# Designing a minibinder against quinol monooxygenase YgiN

The target is quinol monooxygenase YgiN from Solirubrobacterales.

Target sequence: MSEVVVVGSFKAEPGKEAEGLEAFKALVAPTHAEDGCILYSLHQGVDDPSRLTFIERWESREALDAHLKTPHVASVLERAQELFGDSGDITVYEAVPGGETRKGSLAAHAGSAG

Starting minibinder: SRRLSRRERRAAHREFLALYRKVWEDPEGFTDEDLEQIARLIGGGIWLWFIYHITRILRKNISNPRQRRRLAELEREAREAIRRRRRRRR

Predicted starting complex, target first:
Amino acid sequence: MSEVVVVGSFKAEPGKEAEGLEAFKALVAPTHAEDGCILYSLHQGVDDPSRLTFIERWESREALDAHLKTPHVASVLERAQELFGDSGDITVYEAVPGGETRKGSLAAHAGSAG
Amino acid sequence: SRRLSRRERRAAHREFLALYRKVWEDPEGFTDEDLEQIARLIGGGIWLWFIYHITRILRKNISNPRQRRRLAELEREAREAIRRRRRRRR
Repeated sequence: MSEVVVVGSFKAEPGKEAEGLEAFKALVAPTHAEDGCILYSLHQGVDDPSRLTFIERWESREALDAHLKTPHVASVLERAQELFGDSGDITVYEAVPGGETRKGSLAAHAGSAG
Repeated sequence: SRRLSRRERRAAHREFLALYRKVWEDPEGFTDEDLEQIARLIGGGIWLWFIYHITRILRKNISNPRQRRRLAELEREAREAIRRRRRRRR
């Protein structure tokens, strides 16, 4: 089925910025090991270090669903209220084609030779 | 008022986590009371996107038609609550 793009943005509670970042960093390697994970990339706001944003690509909606069932996601959720309150805003997208493929598609960047 | 205290929010999040774990461990074991707890968490604004997600998963895994219909209602309620939150945040 078609690939999905996810943008999930969170804001660490005051005083929880470092702890929130470390919790999210700990998700990265286990998530890269999941079947169907194409891209899972953590970003921190340049002008707001409390703003943490994941940009993700999954092979399918089913792969995203499976990710959300994993123990590593569940483990972070146990602390998420303390770290991020209710700030989470997650949106699932499909890519809109246009322009030069290299510049207009996350897929082109994932295809780079290692 | 409709605002939850800090203590009430912590309790609601523990309830959310218990339901979240049950989705993976025993989805067919969801009771009508569990479904009404989901409704209460939606009303309290607790983890709306994740609640929306688990209602979709549960609807695919629960065989009881009455519960499936209730989950479809809860899915719509969660989606609408997400839209209202986004409008308030600009």

All structures and binding effects described here are inferred by computation, and none has been observed in an experiment.

## The target's Lys69, loop and strand

Problem, round 1: The binder's Asn61, in helix 3, has no lasting contact with the target. What does Asn61Glu do?

Solution: Predicted binding is essentially unchanged, so the starting design remains the running best. Glu61 forms a salt bridge with the target's Lys69, but binder Arg9 and His53 lose their contacts with target Asp86 and Asp65. Gains and losses may cancel.

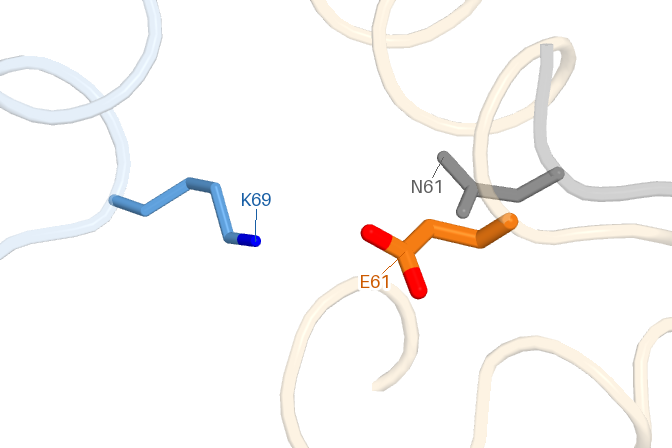
Asn61Glu beside target Lys69, with the old side chain in gray, the new one in orange and target residues in blue. Throughout, dashed lines are the polar contacts of just the one model drawn; only those that persist from model to model count as bonds in the text.

Problem, round 2: Binder Phe50 rests against target Leu77 and Ile90, and Tyr52 grazes target Arg61. Binder Arg86 forms a salt bridge with target Asp89 and hydrogen bonds to Thr91 and the Ile90 backbone. How do Phe50Thr, Tyr52Gln and Arg86Val fare together?

Solution: The predicted effect is strongly negative, and the complex cannot be modelled reliably. Removing a hydrophobic ring and a polar anchor together is a plausible cause, though no single substitution can be blamed.

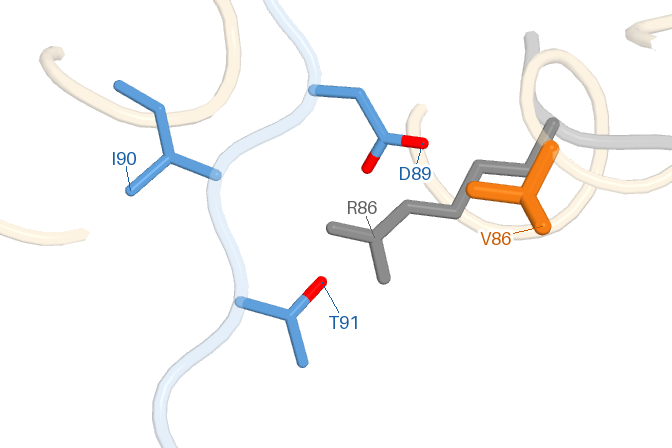
Arg86Val with target Asp89, Ile90 and Thr91.

Problem, round 3: Binder His13 lies against target Gln81, Gly45 skims Asp86, and Trp47 touches Ala80. What follows from His13Asn, Gly45Arg and Trp47Gln?

Solution: The predicted effect is neutral, and the trio is not kept. Asn13 stays against Gln81 and hydrogen bonds to Asp86, as does Gln47, which also reaches the Gly85 backbone. Arg45 remains peripheral. New polar contacts may offset the lost tryptophan packing.

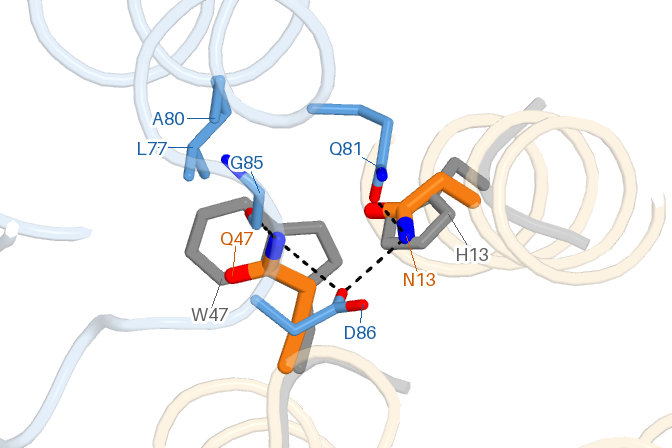
Trp47Gln and His13Asn near target Ala80, Gln81, Gly85 and Asp86.

Problem, round 4: Binder Arg86, in helix 4, engages Asp89, Ile90 and Thr91 on the target's strand. What happens with Arg86Ile alone?

Solution: This variant is predicted to bind more weakly, so Arg86 stays. Ile86 makes no persistent contact, and binder Trp49 and His53 slip away from target Leu68 and Asp65. A short hydrocarbon side chain probably cannot replace arginine's reach, charge and hydrogen bonds.

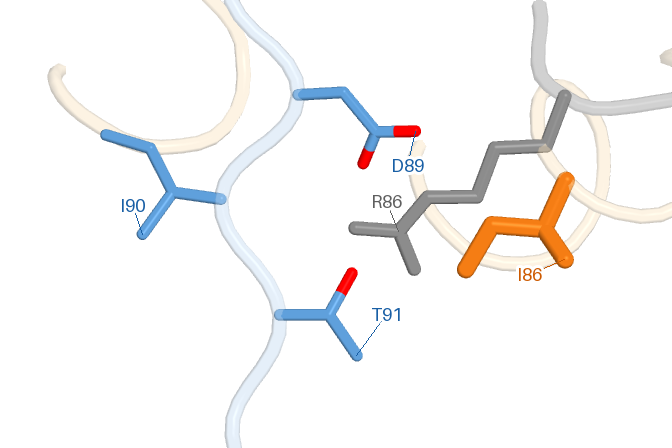
Arg86Ile facing target Asp89, Ile90 and Thr91.

## Around the target's Leu77

Problem, round 5: Tyr20, in the binder's first helix, touches target Leu77 and hydrogen bonds to the Leu68 backbone. How does Tyr20Asn compare?

Solution: Predicted binding holds about level, and Tyr20 is retained. Asn20 lacks the hydrogen bond and only brushes Leu77. The contacts do not explain why this costs so little.

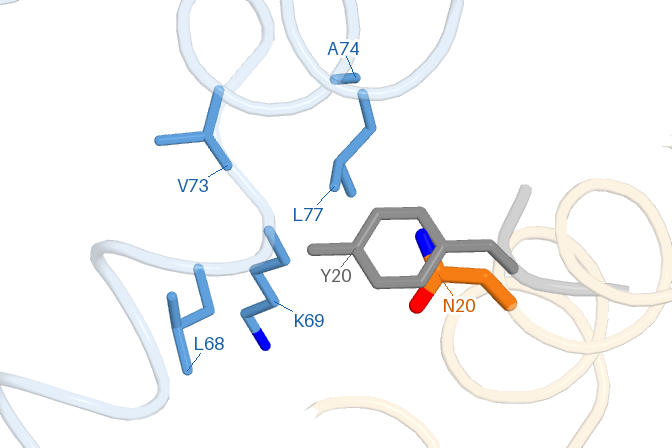
Tyr20Asn near target Leu68, Lys69, Val73, Ala74 and Leu77.

Problem, round 6: Binder Leu17 sits against target Leu77 and Glu78. Does Leu17Ile make a difference?

Solution: No appreciable change is predicted, so Leu17 stays. Ile17 meets the same residues, suggesting that either hydrophobic shape fits here.

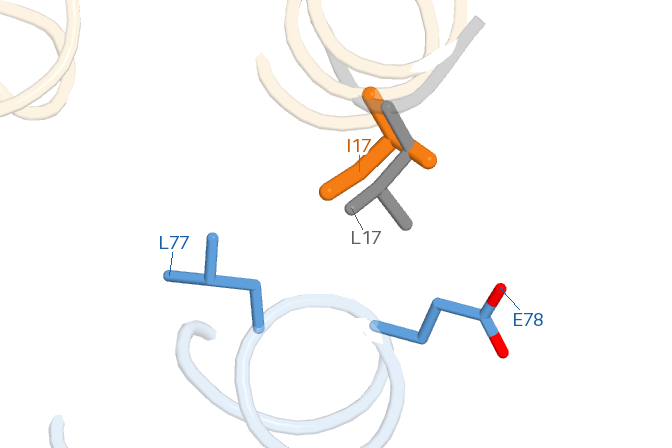
Leu17Ile beside target Leu77 and Glu78.

Problem, round 7: Tyr20Phe removes the binder hydroxyl that can bond to target Leu68, while keeping the ring that meets Leu77. What is the result?

Solution: The predicted effect is negligible, and the running best stands. Phe20 nestles against Leu68 and Leu77, while binder His53 trades packing for a hydrogen bond with target Asp65. Together with round 5, this suggests that the tyrosine's hydrogen bond is dispensable.

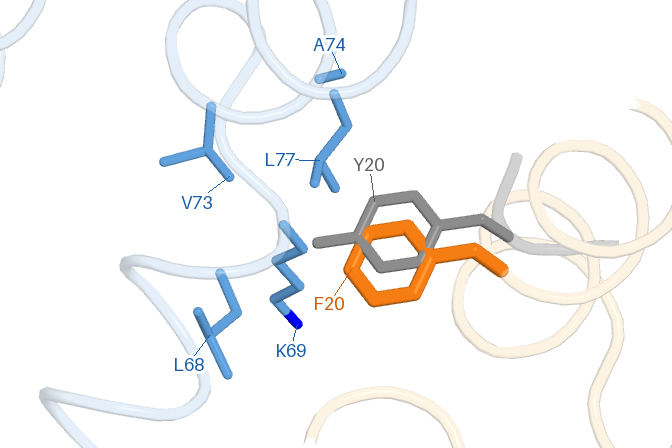
Tyr20Phe with target Leu68, Lys69, Val73, Ala74 and Leu77.

Problem, round 8: Binder Leu17 contacts target Leu77 and Glu78, Phe50 contacts Leu77 and Ile90, and Arg86 pairs with Asp89. What comes of Leu17Val, Phe50Lys and Arg86Gln?

Solution: The design is predicted to bind much more weakly, with no dependable binding arrangement, and is dropped. Lysine would put a charge against hydrophobic residues, and glutamine cannot form the salt bridge. Either could contribute, as could the smaller valine.

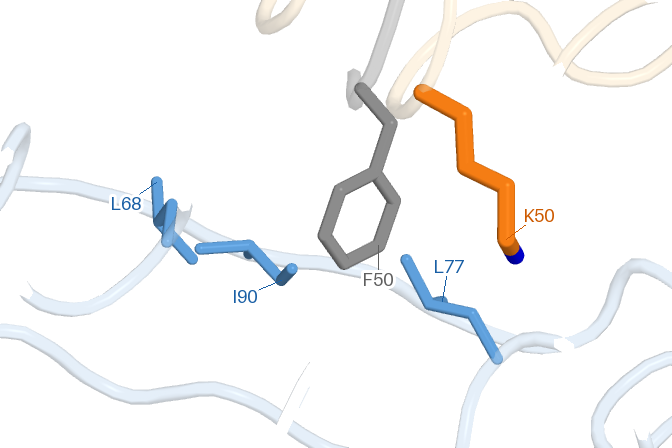
Phe50Lys, laid onto the earlier design's pose, with target Leu68, Leu77 and Ile90.

Problem, round 9: Binder His13 leans on target Gln81. What does the larger ring of His13Tyr bring?

Solution: Predicted binding stays much the same, and His13 remains. Tyr13 keeps the Gln81 contact and hydrogen bonds to the Leu77 backbone, while binder Trp47 gains a hydrogen bond to Gln81. Such bonds may add little if they merely replace bonds to water.

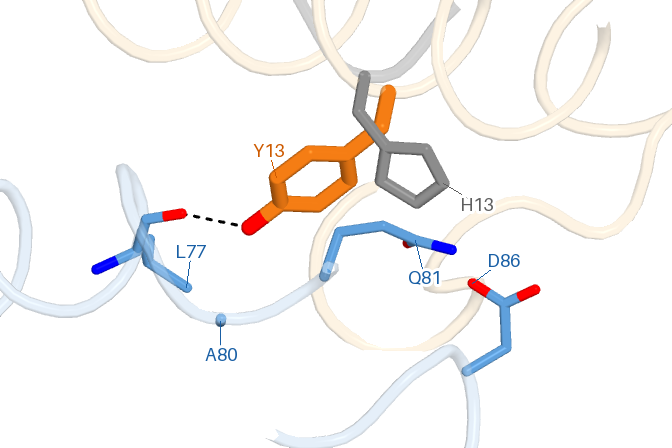
His13Tyr near target Leu77, Ala80, Gln81 and Asp86.

## The binder's first and third helices

Problem, round 10: In helix 3, binder Trp49 touches target Leu68, Ile90 and Val92, while Ile51 and Asn61 have no regular partners. How does the combination of Trp49Thr, Ile51Leu and Asn61Glu perform?

Solution: The predicted effect is positive, and this becomes the running best. Thr49 lies against target Asp89 and Ile90 and hydrogen bonds to the Ile90 backbone, a bond that binder Arg86 gives up. Glu61 pairs with Lys69, and Leu51 stays off the interface. Binder Tyr20 and Phe50 now reach target Leu68, and Trp47 reaches Gly88.

A small polar residue may let the helix settle against the strand. Asn61Glu alone was neutral, but the individual contributions here remain unresolved.

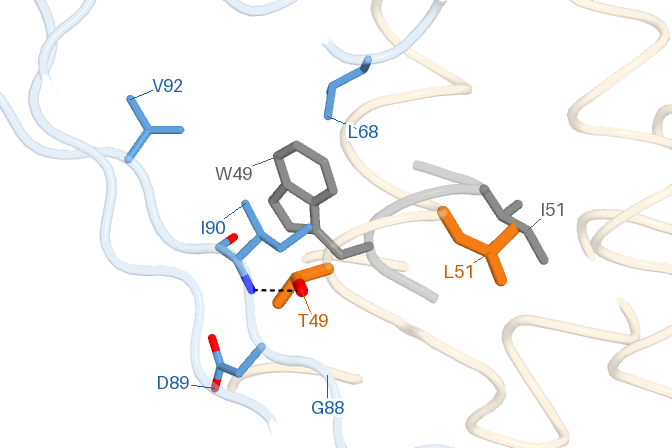
Trp49Thr and Ile51Leu, shown with target Leu68, Gly88, Asp89, Ile90 and Val92.

Problem, round 11: In the new running best, binder His13 still touches target Gln81. What does His13Asn do by itself?

Solution: Weaker binding is predicted, so His13 stays. Asn13 keeps the Gln81 contact, but binder Trp47 loses a hydrogen bond to the target's Gly85 backbone. A histidine or tyrosine ring may help support this region. In round 3, different neighbours and a bond to Asp86 may have compensated for losing the ring.

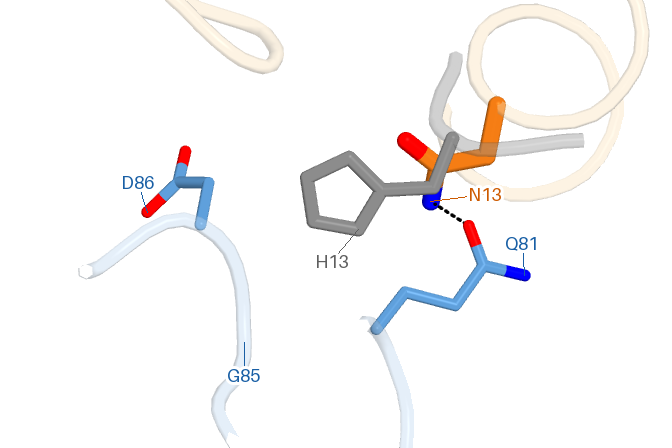
His13Asn with target Gln81, Gly85 and Asp86.

Problem, round 12: Along helix 1, binder Arg9 and Arg21 form salt bridges with target Asp86 and Glu78, and Phe16 touches Leu77. What is the effect of Arg9Tyr, Phe16Ser and Arg21Asn?

Solution: The predicted effect is sharply negative, leaving no trustworthy model of the complex, and the set is discarded. Losing both charge pairing and hydrophobic cover for Leu77 could explain it, but the causes cannot be separated.

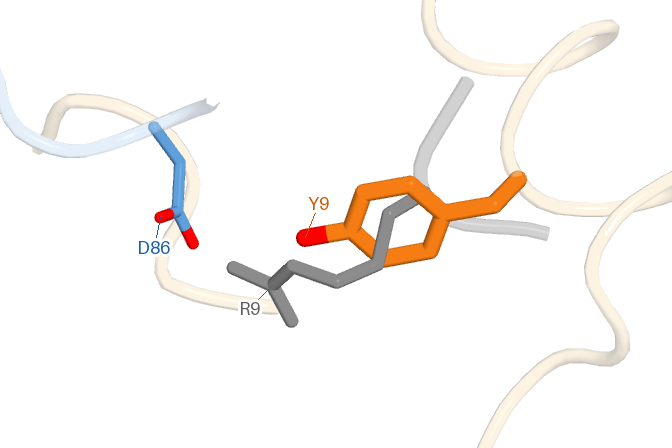
Arg9Tyr, laid onto the earlier design's pose, beside target Asp86.

Problem, round 13: Binder Val23 has no sustained target contact, Thr49 touches Asp89 and hydrogen bonds to the Ile90 backbone, and Glu61 pairs with Lys69. Where do Val23Leu, Thr49Tyr and Glu61Asn lead?

Solution: This design is predicted to bind far more weakly and is set aside. Tyr49 lies against Gly88, Asp89 and Ile90 without the hydrogen bond, while Leu23 and Asn61 have no stable partners. Binder Trp47 loses target Gly85 and Gly88, and Phe50 loses Leu68. A bulky ring at 49 may hold the helix away, consistent with round 10, although the lost salt bridge could matter too.

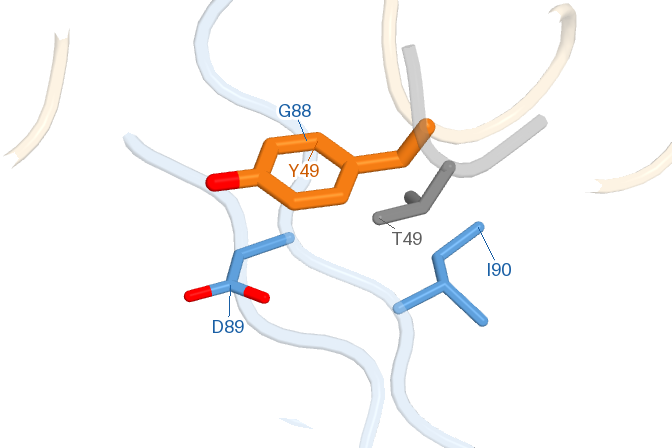
Thr49Tyr against target Gly88, Asp89 and Ile90.

## The target's helical face and Asp86 loop

Problem, round 14: Binder Trp24, in helix 1, spreads over target Lys69, Thr70 and Ala74. How does the design respond to Trp24Ala?

Solution: It is predicted to bind more tightly and takes over as the running best. Ala24 touches only Lys69, but binder Tyr20 and Ile57 now meet Lys69 too, and Tyr20 hydrogen bonds to the Thr70 backbone. The tryptophan may have been keeping its neighbours from approaching.

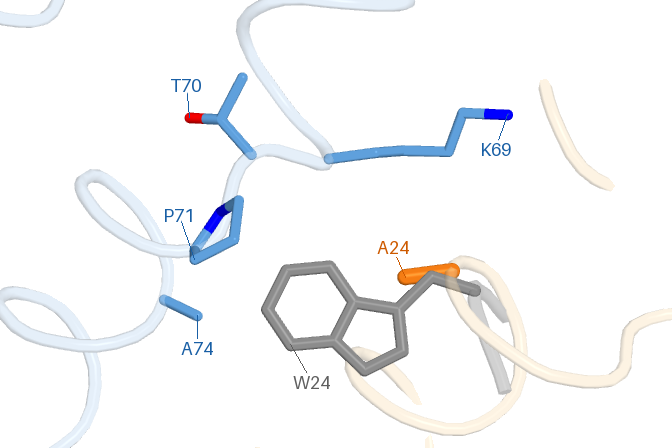
Trp24Ala near target Lys69, Thr70, Pro71 and Ala74.

Problem, round 15: Binder Arg9 pairs with target Asp86, Gly45 grazes that residue, and Phe50 contacts Leu68, Val73, Leu77 and Ile90. What do Arg9Phe, Gly45Met and Phe50Met do together?

Solution: The predicted effect is roughly nil, and none is adopted. Phe9 lies against Gln81, Gly85 and Asp86, Met45 stays marginal, and Met50 keeps only Leu68. Binder Tyr20 loses Lys69. New packing at position 9 may balance the loss at 50, which at least remains hydrophobic.

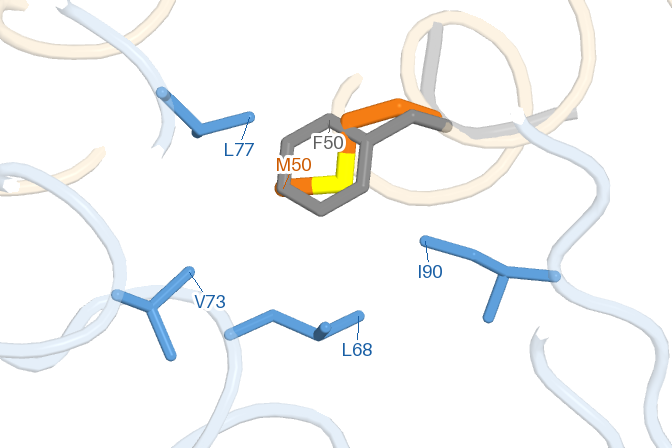
Phe50Met with target Leu68, Val73, Leu77 and Ile90.

Problem, round 16: Trp47, in a binder loop, touches target Phe10, Ala80 and Gly88 and hydrogen bonds to the Gly85 backbone. What does Trp47Met change?

Solution: The predicted effect is positive, giving a new running best. Met47 gives up those contacts and hydrogen bonds to target Asp86 through its own backbone. Binder Thr49 gains a hydrogen bond to the Gly88 backbone, while Tyr20 loses Lys69 and Thr70. A flexible side chain may let the two loops fit together better, though flexibility brought no net gain in the round 3 combination containing Gln47.

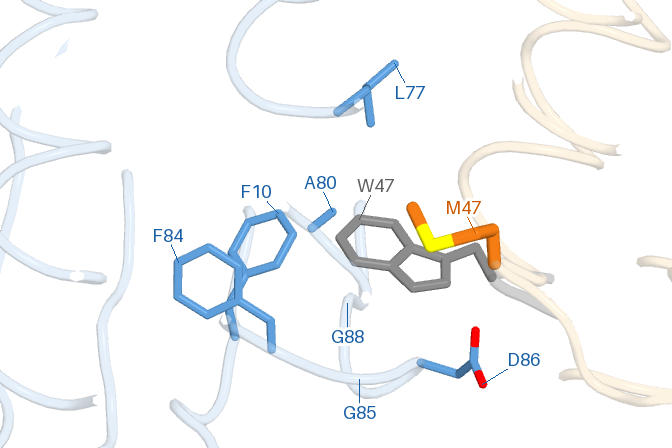
Trp47Met among target Phe10, Ala80, Phe84, Gly85, Asp86 and Gly88.

Problem, round 17: Binder Arg9 now only brushes target Gln81 and Asp86. Does Arg9Asn matter?

Solution: Predicted binding hardly moves, and Arg9 stays. Asn9 just skims Gln81. Binder Thr49 swaps its hydrogen bond to Gly88 for packing, and Tyr20 loses Ala74. Position 9 seems to contribute little in this design.

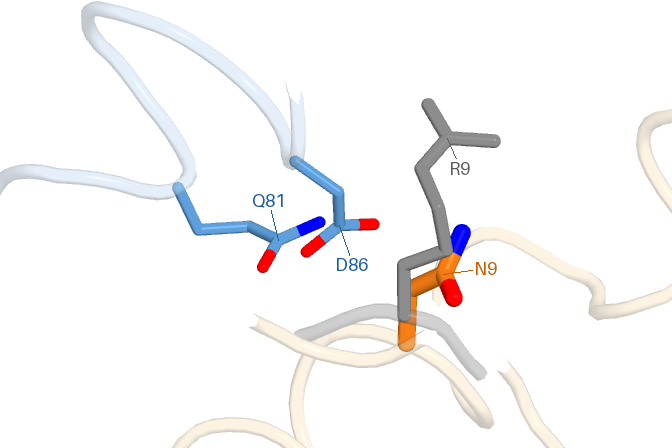
Arg9Asn near target Gln81 and Asp86.

## The whole interface

The overall best comes from round 16 and carries Trp24Ala, Trp47Met, Trp49Thr, Ile51Leu and Asn61Glu. It is predicted to bind much more tightly than the starting design, with a confidently modelled interface.

Final sequence: SRRLSRRERRAAHREFLALYRKVAEDPEGFTDEDLEQIARLIGGGIMLTFLYHITRILRKEISNPRQRRRLAELEREAREAIRRRRRRRR

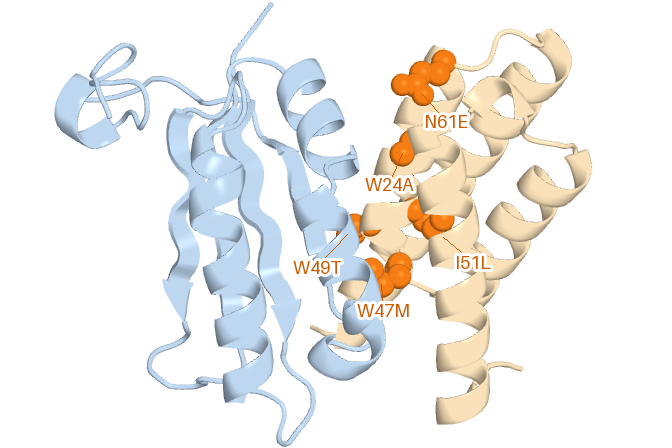
The whole final complex, with the target in pale blue, the binder in pale orange and side chains that differ from the start as orange spheres.

The predictions favor hydrophobic cover for the target's Leu68, Leu77 and Ile90, supplied by binder Phe16, Leu17, Tyr20, Phe50 and His53. Positions 17 and 20 tolerate some variation. Polar replacements at 16 or 50 appeared only in combinations that fared very poorly, so they are best treated with caution.

Along the target's loop and strand, the models favor hydrogen bonds and complementary charge. Binder Thr49 meets the Gly88 and Ile90 backbones, and Arg86 reaches Asp89 and Thr91, where a short hydrophobic replacement weakens predicted binding. Further salt bridges link binder Arg21 to target Glu78, Arg56 and Lys60 to Asp65, and Glu61 to Lys69, though their individual value is not established. A ring is preferred at binder position 13, beside target Gln81.

Above all, the predictions favor avoiding excess bulk where the binder approaches the target's loops and strand. They prefer alanine at 24, methionine at 47 and, within the combinations tried, threonine at 49, all in places where the starting design has tryptophan.